# Mutating a minibinder against a Paracoccus tail fiber assembly protein

A lone cysteine sits in a β-strand of the target, a tail fiber assembly protein from Paracoccus, and a 71-residue minibinder was modelled alongside that strand. Every structure and effect described here was computed, and nothing was measured.

Target sequence: MKYFAVYDKTTGEVLRSGVCSDPKDQILYLTEGAVEGMADPGEAYVKDGQIKPFPGPRPWDGASWNLDLEKWDDPTVEEWEAIEESESIIAWALARAKRDELLDQSDKYMVADFPITPERRQLWADYRAALRDLETIMADPASPAWPEEPSK

Starting binder: VRRKRVSAVFDPGRGITVDIDFDPEELGDEDDELRYFARVIRIAAERLRRRGLNTLRDFARIAEEVMEELR

A model of the two together, with the target as the first chain:
């Protein structure tokens, strides 16, 4: 019983791994090598017959491992732009979700029979108006500047 | 004539694939370890899938559990 890892000879990335009777039976293509040892795909690479951990997770879905330099290749200009666009979309989605939660949590202060003064109800109304205007005034959704809640 | 193969292979996005490829008639007394290994792999792979796990490390831990139970 032997633990094995099959790797790409060019990048060293572990493509698949497991346990078997003979590790060499696990090679499917001329571009592949096999080593004895425990490795999970996506967490390790092979260089000079040795299994080594990546220094961190794959930095984006299309990143390539540079075996000679033992680092992830830098993205192209097009890849960098796509990464930035994707991050912006996610950051805005998270900011909008939090805004919607803050609006939901403050709905009660707008109910006609909620026991607050008209002055305090107006403070909550102003806060909610600022939340609704967030997309107009927010410069960076990854570092949002949230309106201050009224004092209780 | 020959090849007695057993494996559990972890492929990204697919999880585990178990392959036990031998003819029972070709197994002799010297193949007791292979029989034992095949049994451990089948049980461990089934448990891995039931627990929703998909790493070789988790498989190894479960395989040790199975081996202890079969003592």
């Amino acid at each position: 019983m032997k633990y094995f890892a099959v790797y790409d000879k060019t990048t060293g990335e572990v493509l698949r791994s497991g346990v078997c009777s003979d590790p060499k039976d696990q090679i499917l293509y001329l571009t592949e090598g096999a080593v004895e040892g425990m490795a999970d795909p996506g967490e390790a690479y092979v260089k000079d017959g040795q299994i080594k951990p990546f220094p961190g997770p794959r930095p984006w879905d299309g990143a390539s491992w540079n075996l000679d330099l033992e680092k992830w290749d830098d993205p192209t200009v097009e890849e960098w732009e796509a990464i930035e666009e994707s991050e912006s979309i996610i950051a805005w989605a998270l900011a909008r979700a939090k805004r919607d939660e803050l609006l939901d949590q403050s709905d009660k202060y707008m109910v006609a029979d909620f026991p607050i003064t008209p002055e305090r109800r107006q403070l909550w109304a102003d806060y909610r108006a600022a939340l609704r205007d967030l997309e107009t005034i927010m410069a960076d959704p990854a570092s949002p500047a949230w309106p201050e809640e009224p004092s209780k | 004539v020959r090849r007695k193969r057993v494996s559990a292979v972890f492929d990204p996005g697919r999880g585990i694939t178990v392959d036990i490829d031998f003819d029972p008639e070709e197994l002799g007394d010297e193949d007791d370890e292979l029989r034992y290994f095949a049994r451990v792999i089948r049980i461990a792979a089934e448990r891995l899938r039931r627990r929703g796990l998909n790493t070789l490390r988790d498989f190894a831990r479960i395989a040790e559990e199975v081996m202890e139970e079969l003592r």

In the starting model, binder Val6, Ala8 and Phe10 formed backbone hydrogen bonds with target Ser21, Val19 and Ser17, pairing strand with strand. The binder's helices covered target Met1, Tyr3, Val19 and Met38. In each round, a script mutated the best binder so far, called the reference.

## Round 1: R5F+S7T

Predicted binding strength for R5F+S7T was far lower than for the reference. Binder Arg5, in a loop, had grazed target Ser21 and Asp25, while Ser7, in the strand, lay against target Cys20. The variant could not be placed reliably, so neither the lost charge nor the added branching could be singled out.

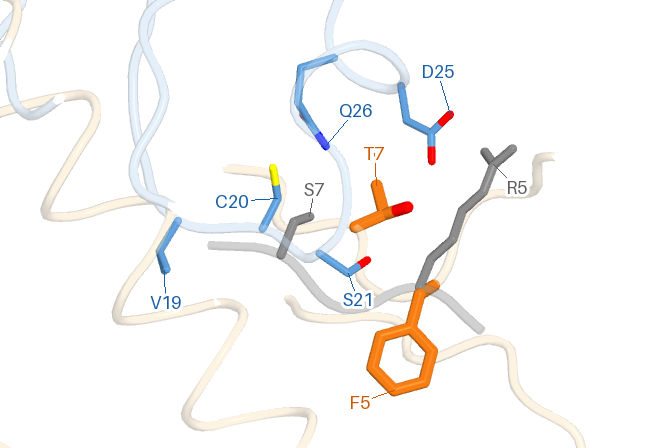
R5F+S7T overlaid on the earlier pose near target Cys20, Ser21 and Asp25, with old side chains gray, new ones orange and target residues blue. Throughout, dashed lines are the polar contacts of just the one model drawn; the text goes by what most predictions agree on, which may be fewer bonds.

## Round 2: D11S+E25D

The D11S+E25D variant was predicted to leave the binder better able to bind, and it became the reference. Binder strand position 11 only brushed target Leu15 and Arg16, whether as aspartate or serine. Binder loop position 25 had no lasting contact in either form. The contacts did not explain the gain.

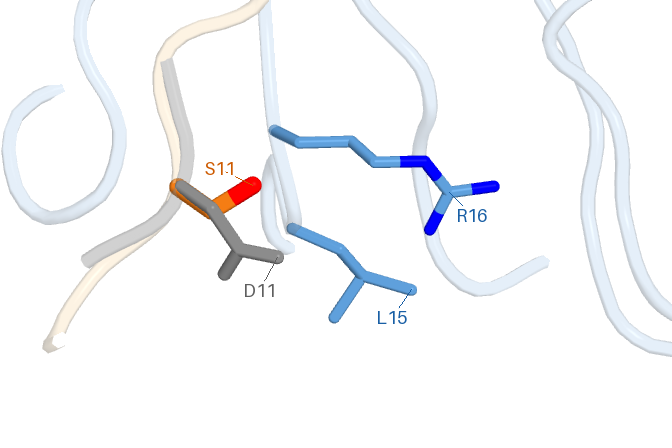
D11S beside target Leu15 and Arg16.

## Round 3: D21N+F37T

Logged against the reference, D21N+F37T came out better in prediction and was carried forward. Binder loop position 21 stayed clear of the target. In the first helix, Phe37 had rested on target Met1. Thr37 kept that contact and hydrogen-bonded to the methionine's backbone, which a phenyl ring cannot do.

Binder Val40 and Met67 also closed on target Met1, and Val6 gained a hydrogen bond to target Ser21, while Leu56 lost its contacts with target Tyr3 and Asp40. A better fit around the methionine plausibly helped, though F37T was never tried alone.

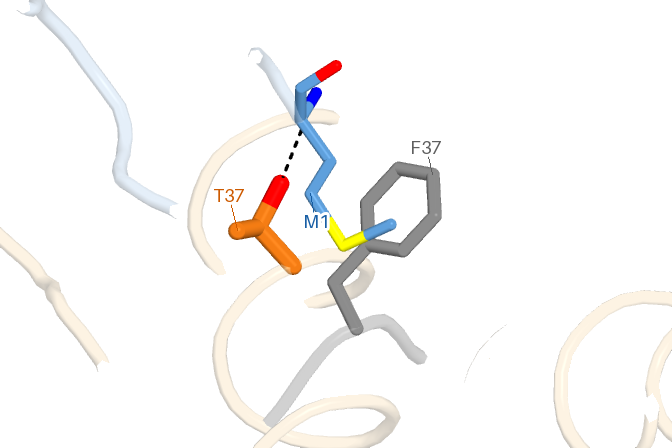
F37T beside target Met1.

## Round 4: K4Q+S11D

When introduced into this binder, K4Q+S11D impaired predicted binding. Binder loop position 4 skimmed target Ser21 before and after. The restored Asp11 packed against target Arg16, a seemingly suitable charge pairing, while binder Leu56 moved from target Ser17 to Tyr3. Together with round 2, this suggested a preference for serine at position 11, although a second mutation was present each time.

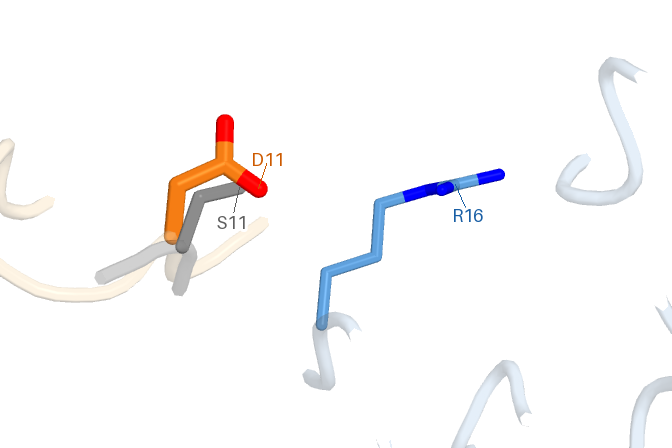
S11D beside target Arg16.

## Round 5: V6D+A60L

For predicted binding, V6D+A60L was very harmful. Binder Asp6 kept the strand pairing and added hydrogen bonding and packing with target Ser21. In the second helix, Leu60 touched target Tyr3 and Met38, as alanine had. The extra contacts may have been outweighed by aspartate's poor suitability for strands, or by crowding from leucine.

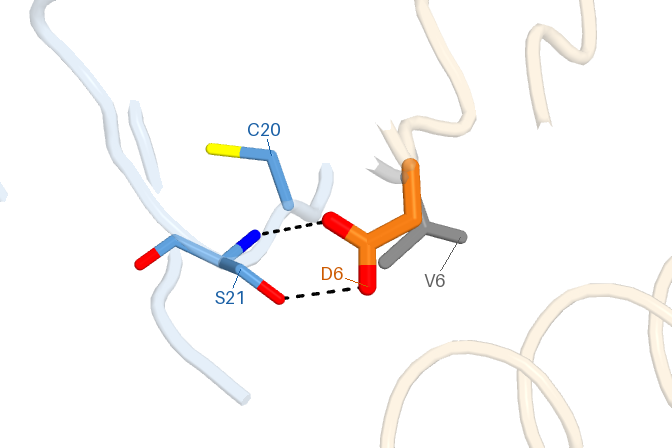
V6D beside target Cys20 and Ser21.

## Round 6: L34T+L56G

Modelled binding strength for L34T+L56G fell far below that of the reference. Binder Leu34, in the first helix, had only a faint contact with target Ser21, which threonine lost. Leu56, in the second, had packed on target Ser17 and Met38, whereas Gly56 scarcely reached target Met38 and Asp40. Glycine probably left nonpolar surface uncovered and may have loosened the helix.

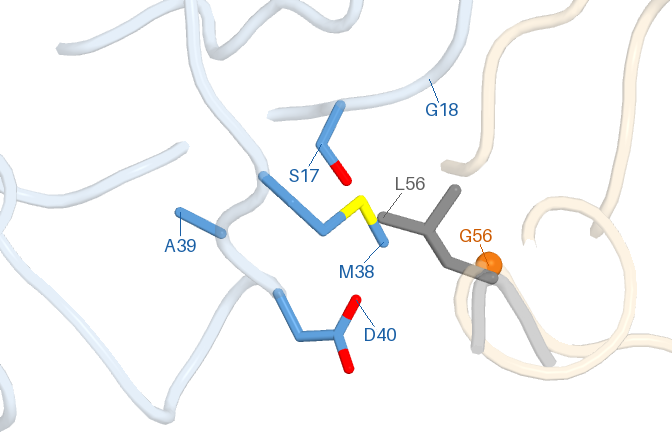
L56G near target Ser17, Met38 and Asp40.

## Round 7: R5N+R57K

The R5N+R57K variant was expected to leave the binder less able to bind. Binder Arg5 had lain against target Asp25, which asparagine hardly reached. Arg57, in the second helix, had formed a salt bridge with target Asp40, but lysine made only a glancing contact despite keeping the charge. Arginine's reach and broad charged tip may suit both acidic spots.

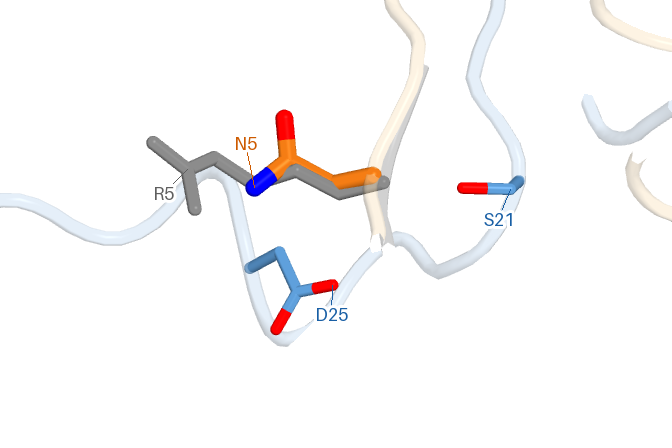
R5N near target Ser21 and Asp25.

## Round 8: L56R+R57Y

Compared with the reference, L56R+R57Y was computed to be far worse. No dependable pose emerged. The mutations put a charge where binder Leu56 had covered target Met38, and removed the charge that binder Arg57 had offered target Asp40. Either mismatch could have mattered.

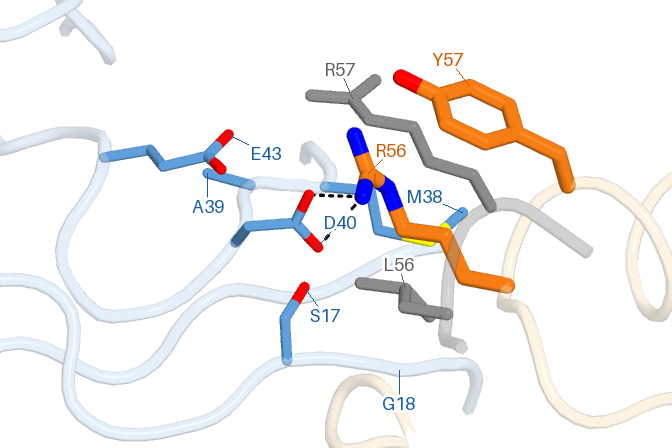
L56R+R57Y near target Ser17, Met38 and Asp40.

## Round 9: R3Y+S7H

In this binder, R3Y+S7H severely impaired predicted binding, leaving the pose uncertain. Binder Arg3, in the opening loop, had formed salt bridges with target Asp22 and Asp25, which neutral tyrosine cannot supply. Histidine may also have been too large for the place Ser7 held against target Cys20.

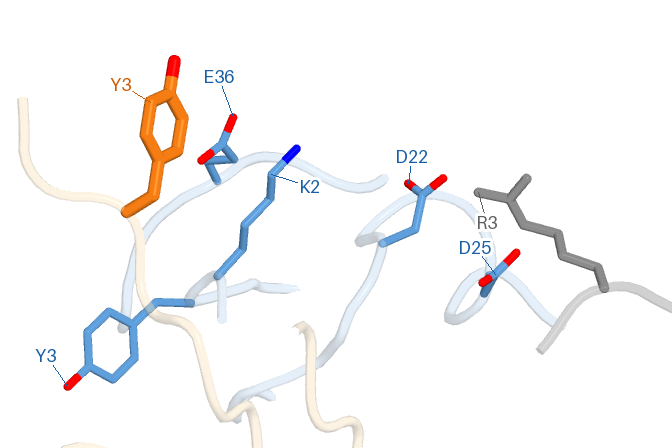
R3Y overlaid on the earlier pose near target Asp22 and Asp25.

## Round 10: A8V+V9S

For binding to the target, A8V+V9S was predicted to be highly damaging. Binder Ala8 had paired with the backbone of target Val19, and Val9 had packed on target Phe4 and Arg16. The modelling did not settle on a pose. Added bulk at position 8 or lost nonpolar packing at position 9 could have disturbed the strand.

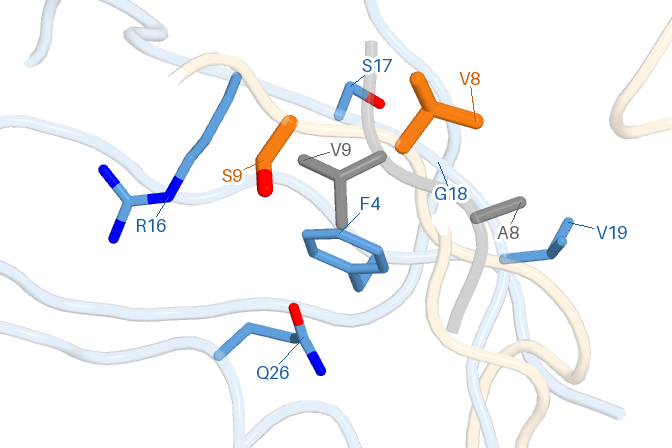
A8V+V9S overlaid on the earlier pose near target Phe4, Arg16 and Val19.

## Round 11: R3Y+F10L

Predicted binding strength for R3Y+F10L was much lower than for the reference, again without a trustworthy pose. Binder Arg3 had bridged target Asp22 and Asp25, while Phe10 had paired with target Ser17 and leaned on target Pro41. Aromatic rings stack well on proline, so either the ring or the charge may have been missed.

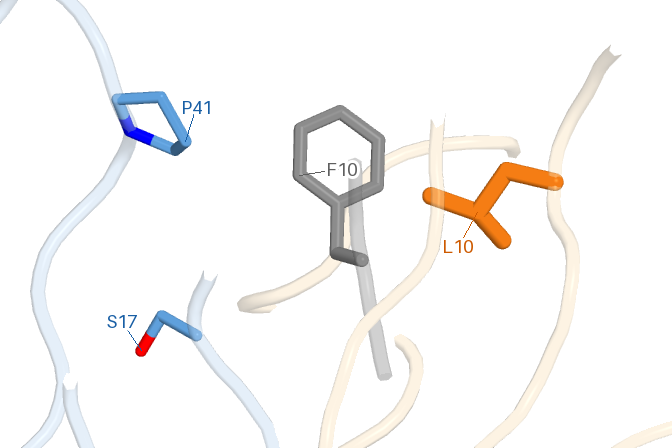
F10L overlaid on the earlier pose near target Ser17 and Pro41.

## Round 12: A8F+V9I

The A8F+V9I variant was modelled as far less able to bind. Binder Phe8 still paired with target Val19, Ile9 still touched target Phe4 and Arg16, and binder Glu33 gained a hydrogen bond to the target Met1 backbone. These contacts did not account for the drop, although the larger side chains may have strained the fit.

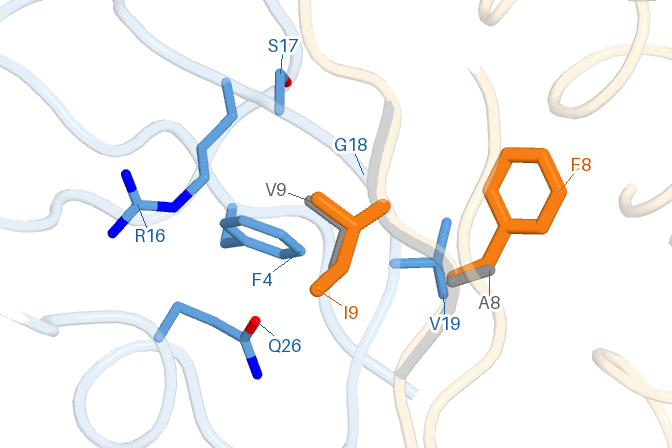
A8F+V9I near target Phe4, Arg16 and Val19.

## Round 13: R5A+M67F

Set against the reference, R5A+M67F was worse in prediction. Binder Ala5 lost arginine's contact with target Asp25. In the second helix, Phe67 gave up methionine's contact with target Met1, and binder Val40 let go of it too. A rigid ring may fit there less readily than a flexible chain. New contacts from binder Leu56 to target Tyr3 and Asp40 evidently did not compensate.

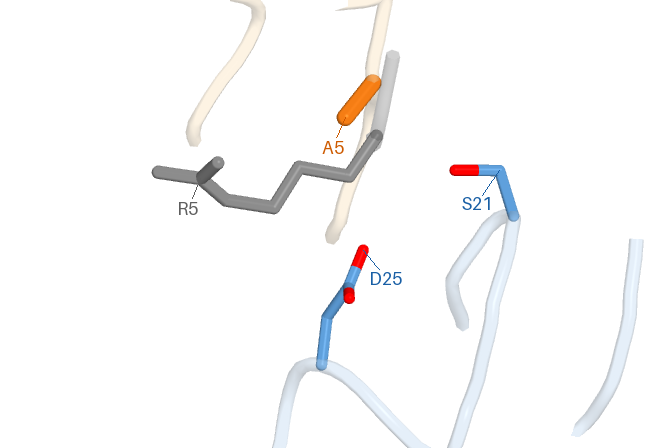
R5A near target Ser21 and Asp25.

## Round 14: I41L+E64D

Introducing I41L+E64D weakened predicted binding. In the binder's first helix, Leu41 touched target Val19 as isoleucine had, but binder Phe59 lost its contact with that valine. In the second helix, the shorter Asp64 lost glutamate's light touch on target Tyr3. Side-chain shape and length seemed to matter even with the chemistry conserved.

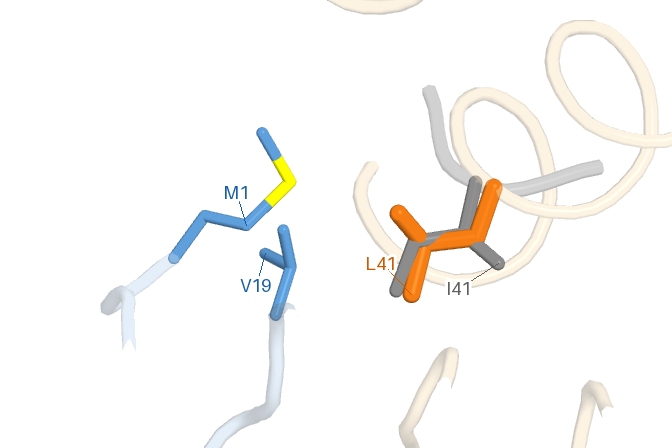
I41L beside target Met1 and Val19.

## Round 15: V9L+L56Y

For modelled binding, V9L+L56Y was strongly detrimental, and no credible pose remained. Binder Val9 had fitted against target Phe4 and Arg16, and Leu56 against target Ser17 and Met38. Both replacements were larger, so crowding was possible at either site.

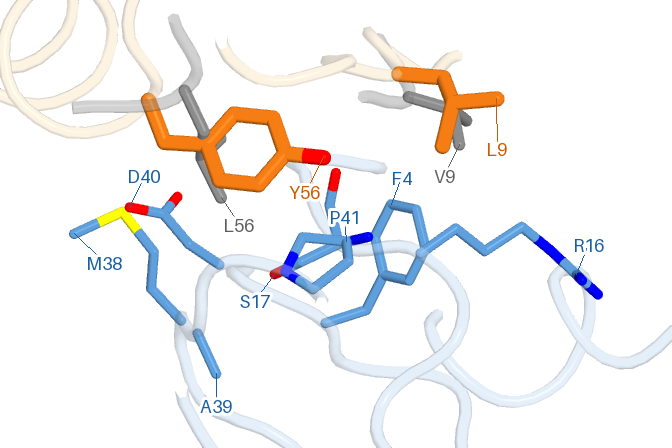
V9L+L56Y near target Phe4, Arg16, Ser17 and Met38.

## Round 16: V1G+S7A

Predicted binding strength for V1G+S7A was higher than for the reference, and the variant took its place. Binder position 1 made no steady contact either way. Ala7 packed on target Cys20 as serine had, and binder Glu64 gained a hydrogen bond to target Tyr3. A small nonpolar group may suit the cysteine best, consistent with the poorer threonine and histidine variants, though S7A was not isolated.

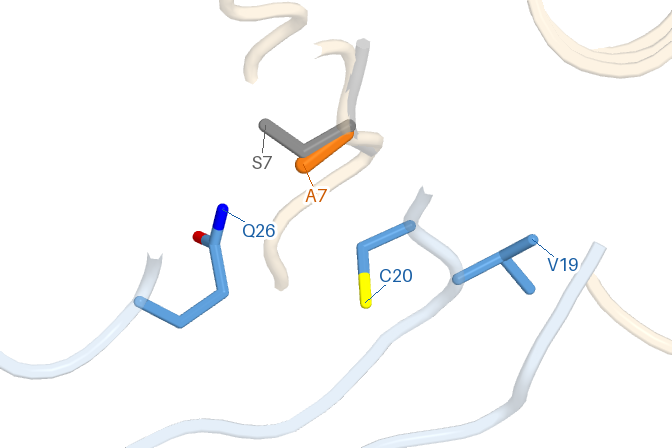
S7A beside target Val19, Cys20 and Gln26.

## Round 17: F22L+M67E

The F22L+M67E variant was expected to make the binder less able to bind. Binder loop position 22 stayed away from the target. Glu67 hardly touched target Met1, probably because a carboxylate is a poor partner for a nonpolar side chain. Binder Thr37 also lost its hydrogen bond to that residue, and Arg3 its salt bridge to target Asp22.

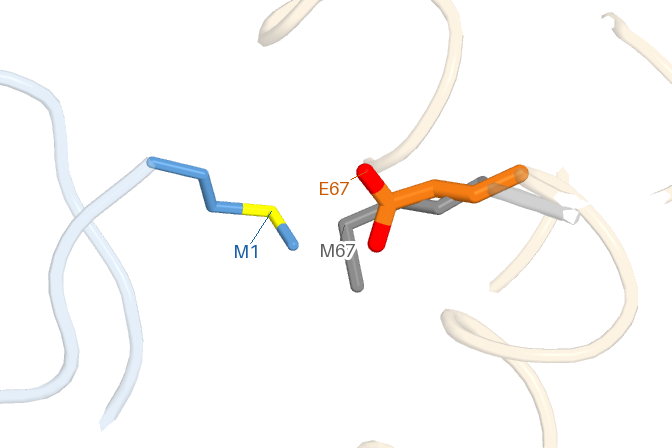
M67E near target Met1.

## Round 18: F10L+L56F

Logged against the reference, F10L+L56F was far worse in prediction. Binder Leu10 kept the backbone pairing with target Ser17 but lost target Pro41. Phe56 spread over target Tyr3, Gly18, Val19 and Met38 and made a backbone hydrogen bond to target Asp40. Meanwhile, binder Ala60 left target Met38, and Thr37 and Glu64 lost their hydrogen bonds to target Met1 and Tyr3. The new ring may have won its contacts by displacing the helices.

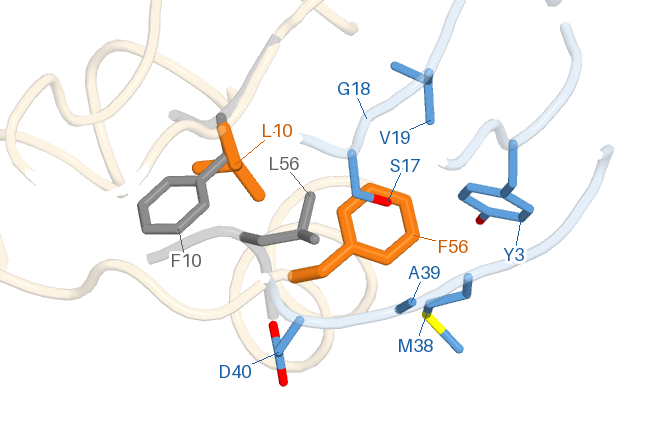
F10L+L56F near target Tyr3, Ser17, Val19 and Met38.

## Round 19: I41F+L56I

When placed in this binder, I41F+L56I impaired predicted binding. Binder Phe41 reached beyond target Val19 to Met1 and Cys20, while Ile56 traded target Ser17 and Met38 for Tyr3 and Gly18. Binder Thr37 lost its hold on target Met1, and Val6 lost a hydrogen bond to target Ser21. Despite some new contacts elsewhere, the rearrangement apparently cost more than it gained.

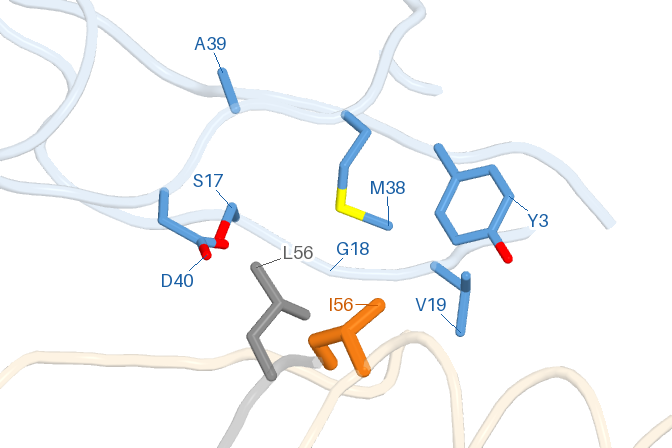
L56I near target Tyr3, Ser17, Gly18 and Met38.

## The final binder

The best design came from round 16 and carried V1G+S7A+D11S+D21N+E25D+F37T. It was predicted to bind far better than the start, with a confidently modelled interface.

Final binder: GRRKRVAAVFSPGRGITVDINFDPDELGDEDDELRYTARVIRIAAERLRRRGLNTLRDFARIAEEVMEELR

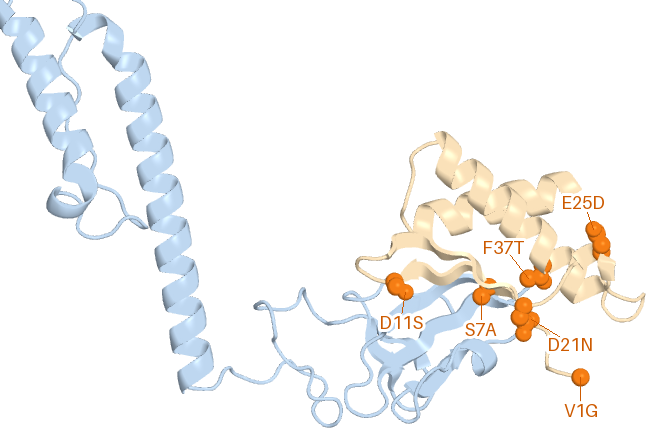
The whole final complex, with the target pale blue, the binder pale orange and side chains that differ from the start as orange spheres.

## What the target wants

Because mutations came in pairs, preferences at single positions remained inferences. The predictions favored a binder strand paired with target Ser17, Val19 and Ser21 through its backbone. Along it, they favored binder Val6, a small Ala7 against target Cys20, a small Ala8, Val9 against target Phe4 and Arg16, and an aromatic Phe10 on target Pro41.

From the binder's helices, they favored Thr37 hydrogen-bonding to the target Met1 backbone, with nonpolar Val40 and Met67 around that residue. Binder Ile41 and Phe59 covered target Val19, Leu56 and Ala60 covered target Met38, and Glu64 was long enough to reach target Tyr3. Arginines at binder positions 3 and 5 suited target Asp22 and Asp25. Arg57 also seemed worth keeping, though its salt bridge to target Asp40 was not evident in the final model.

The predictions disfavored extra bulk at binder positions 7 to 9, removal of those arginines, and every replacement tried for Ile41, Leu56 or Met67. They also argued against adding contacts with a larger side chain when its neighbors lost theirs.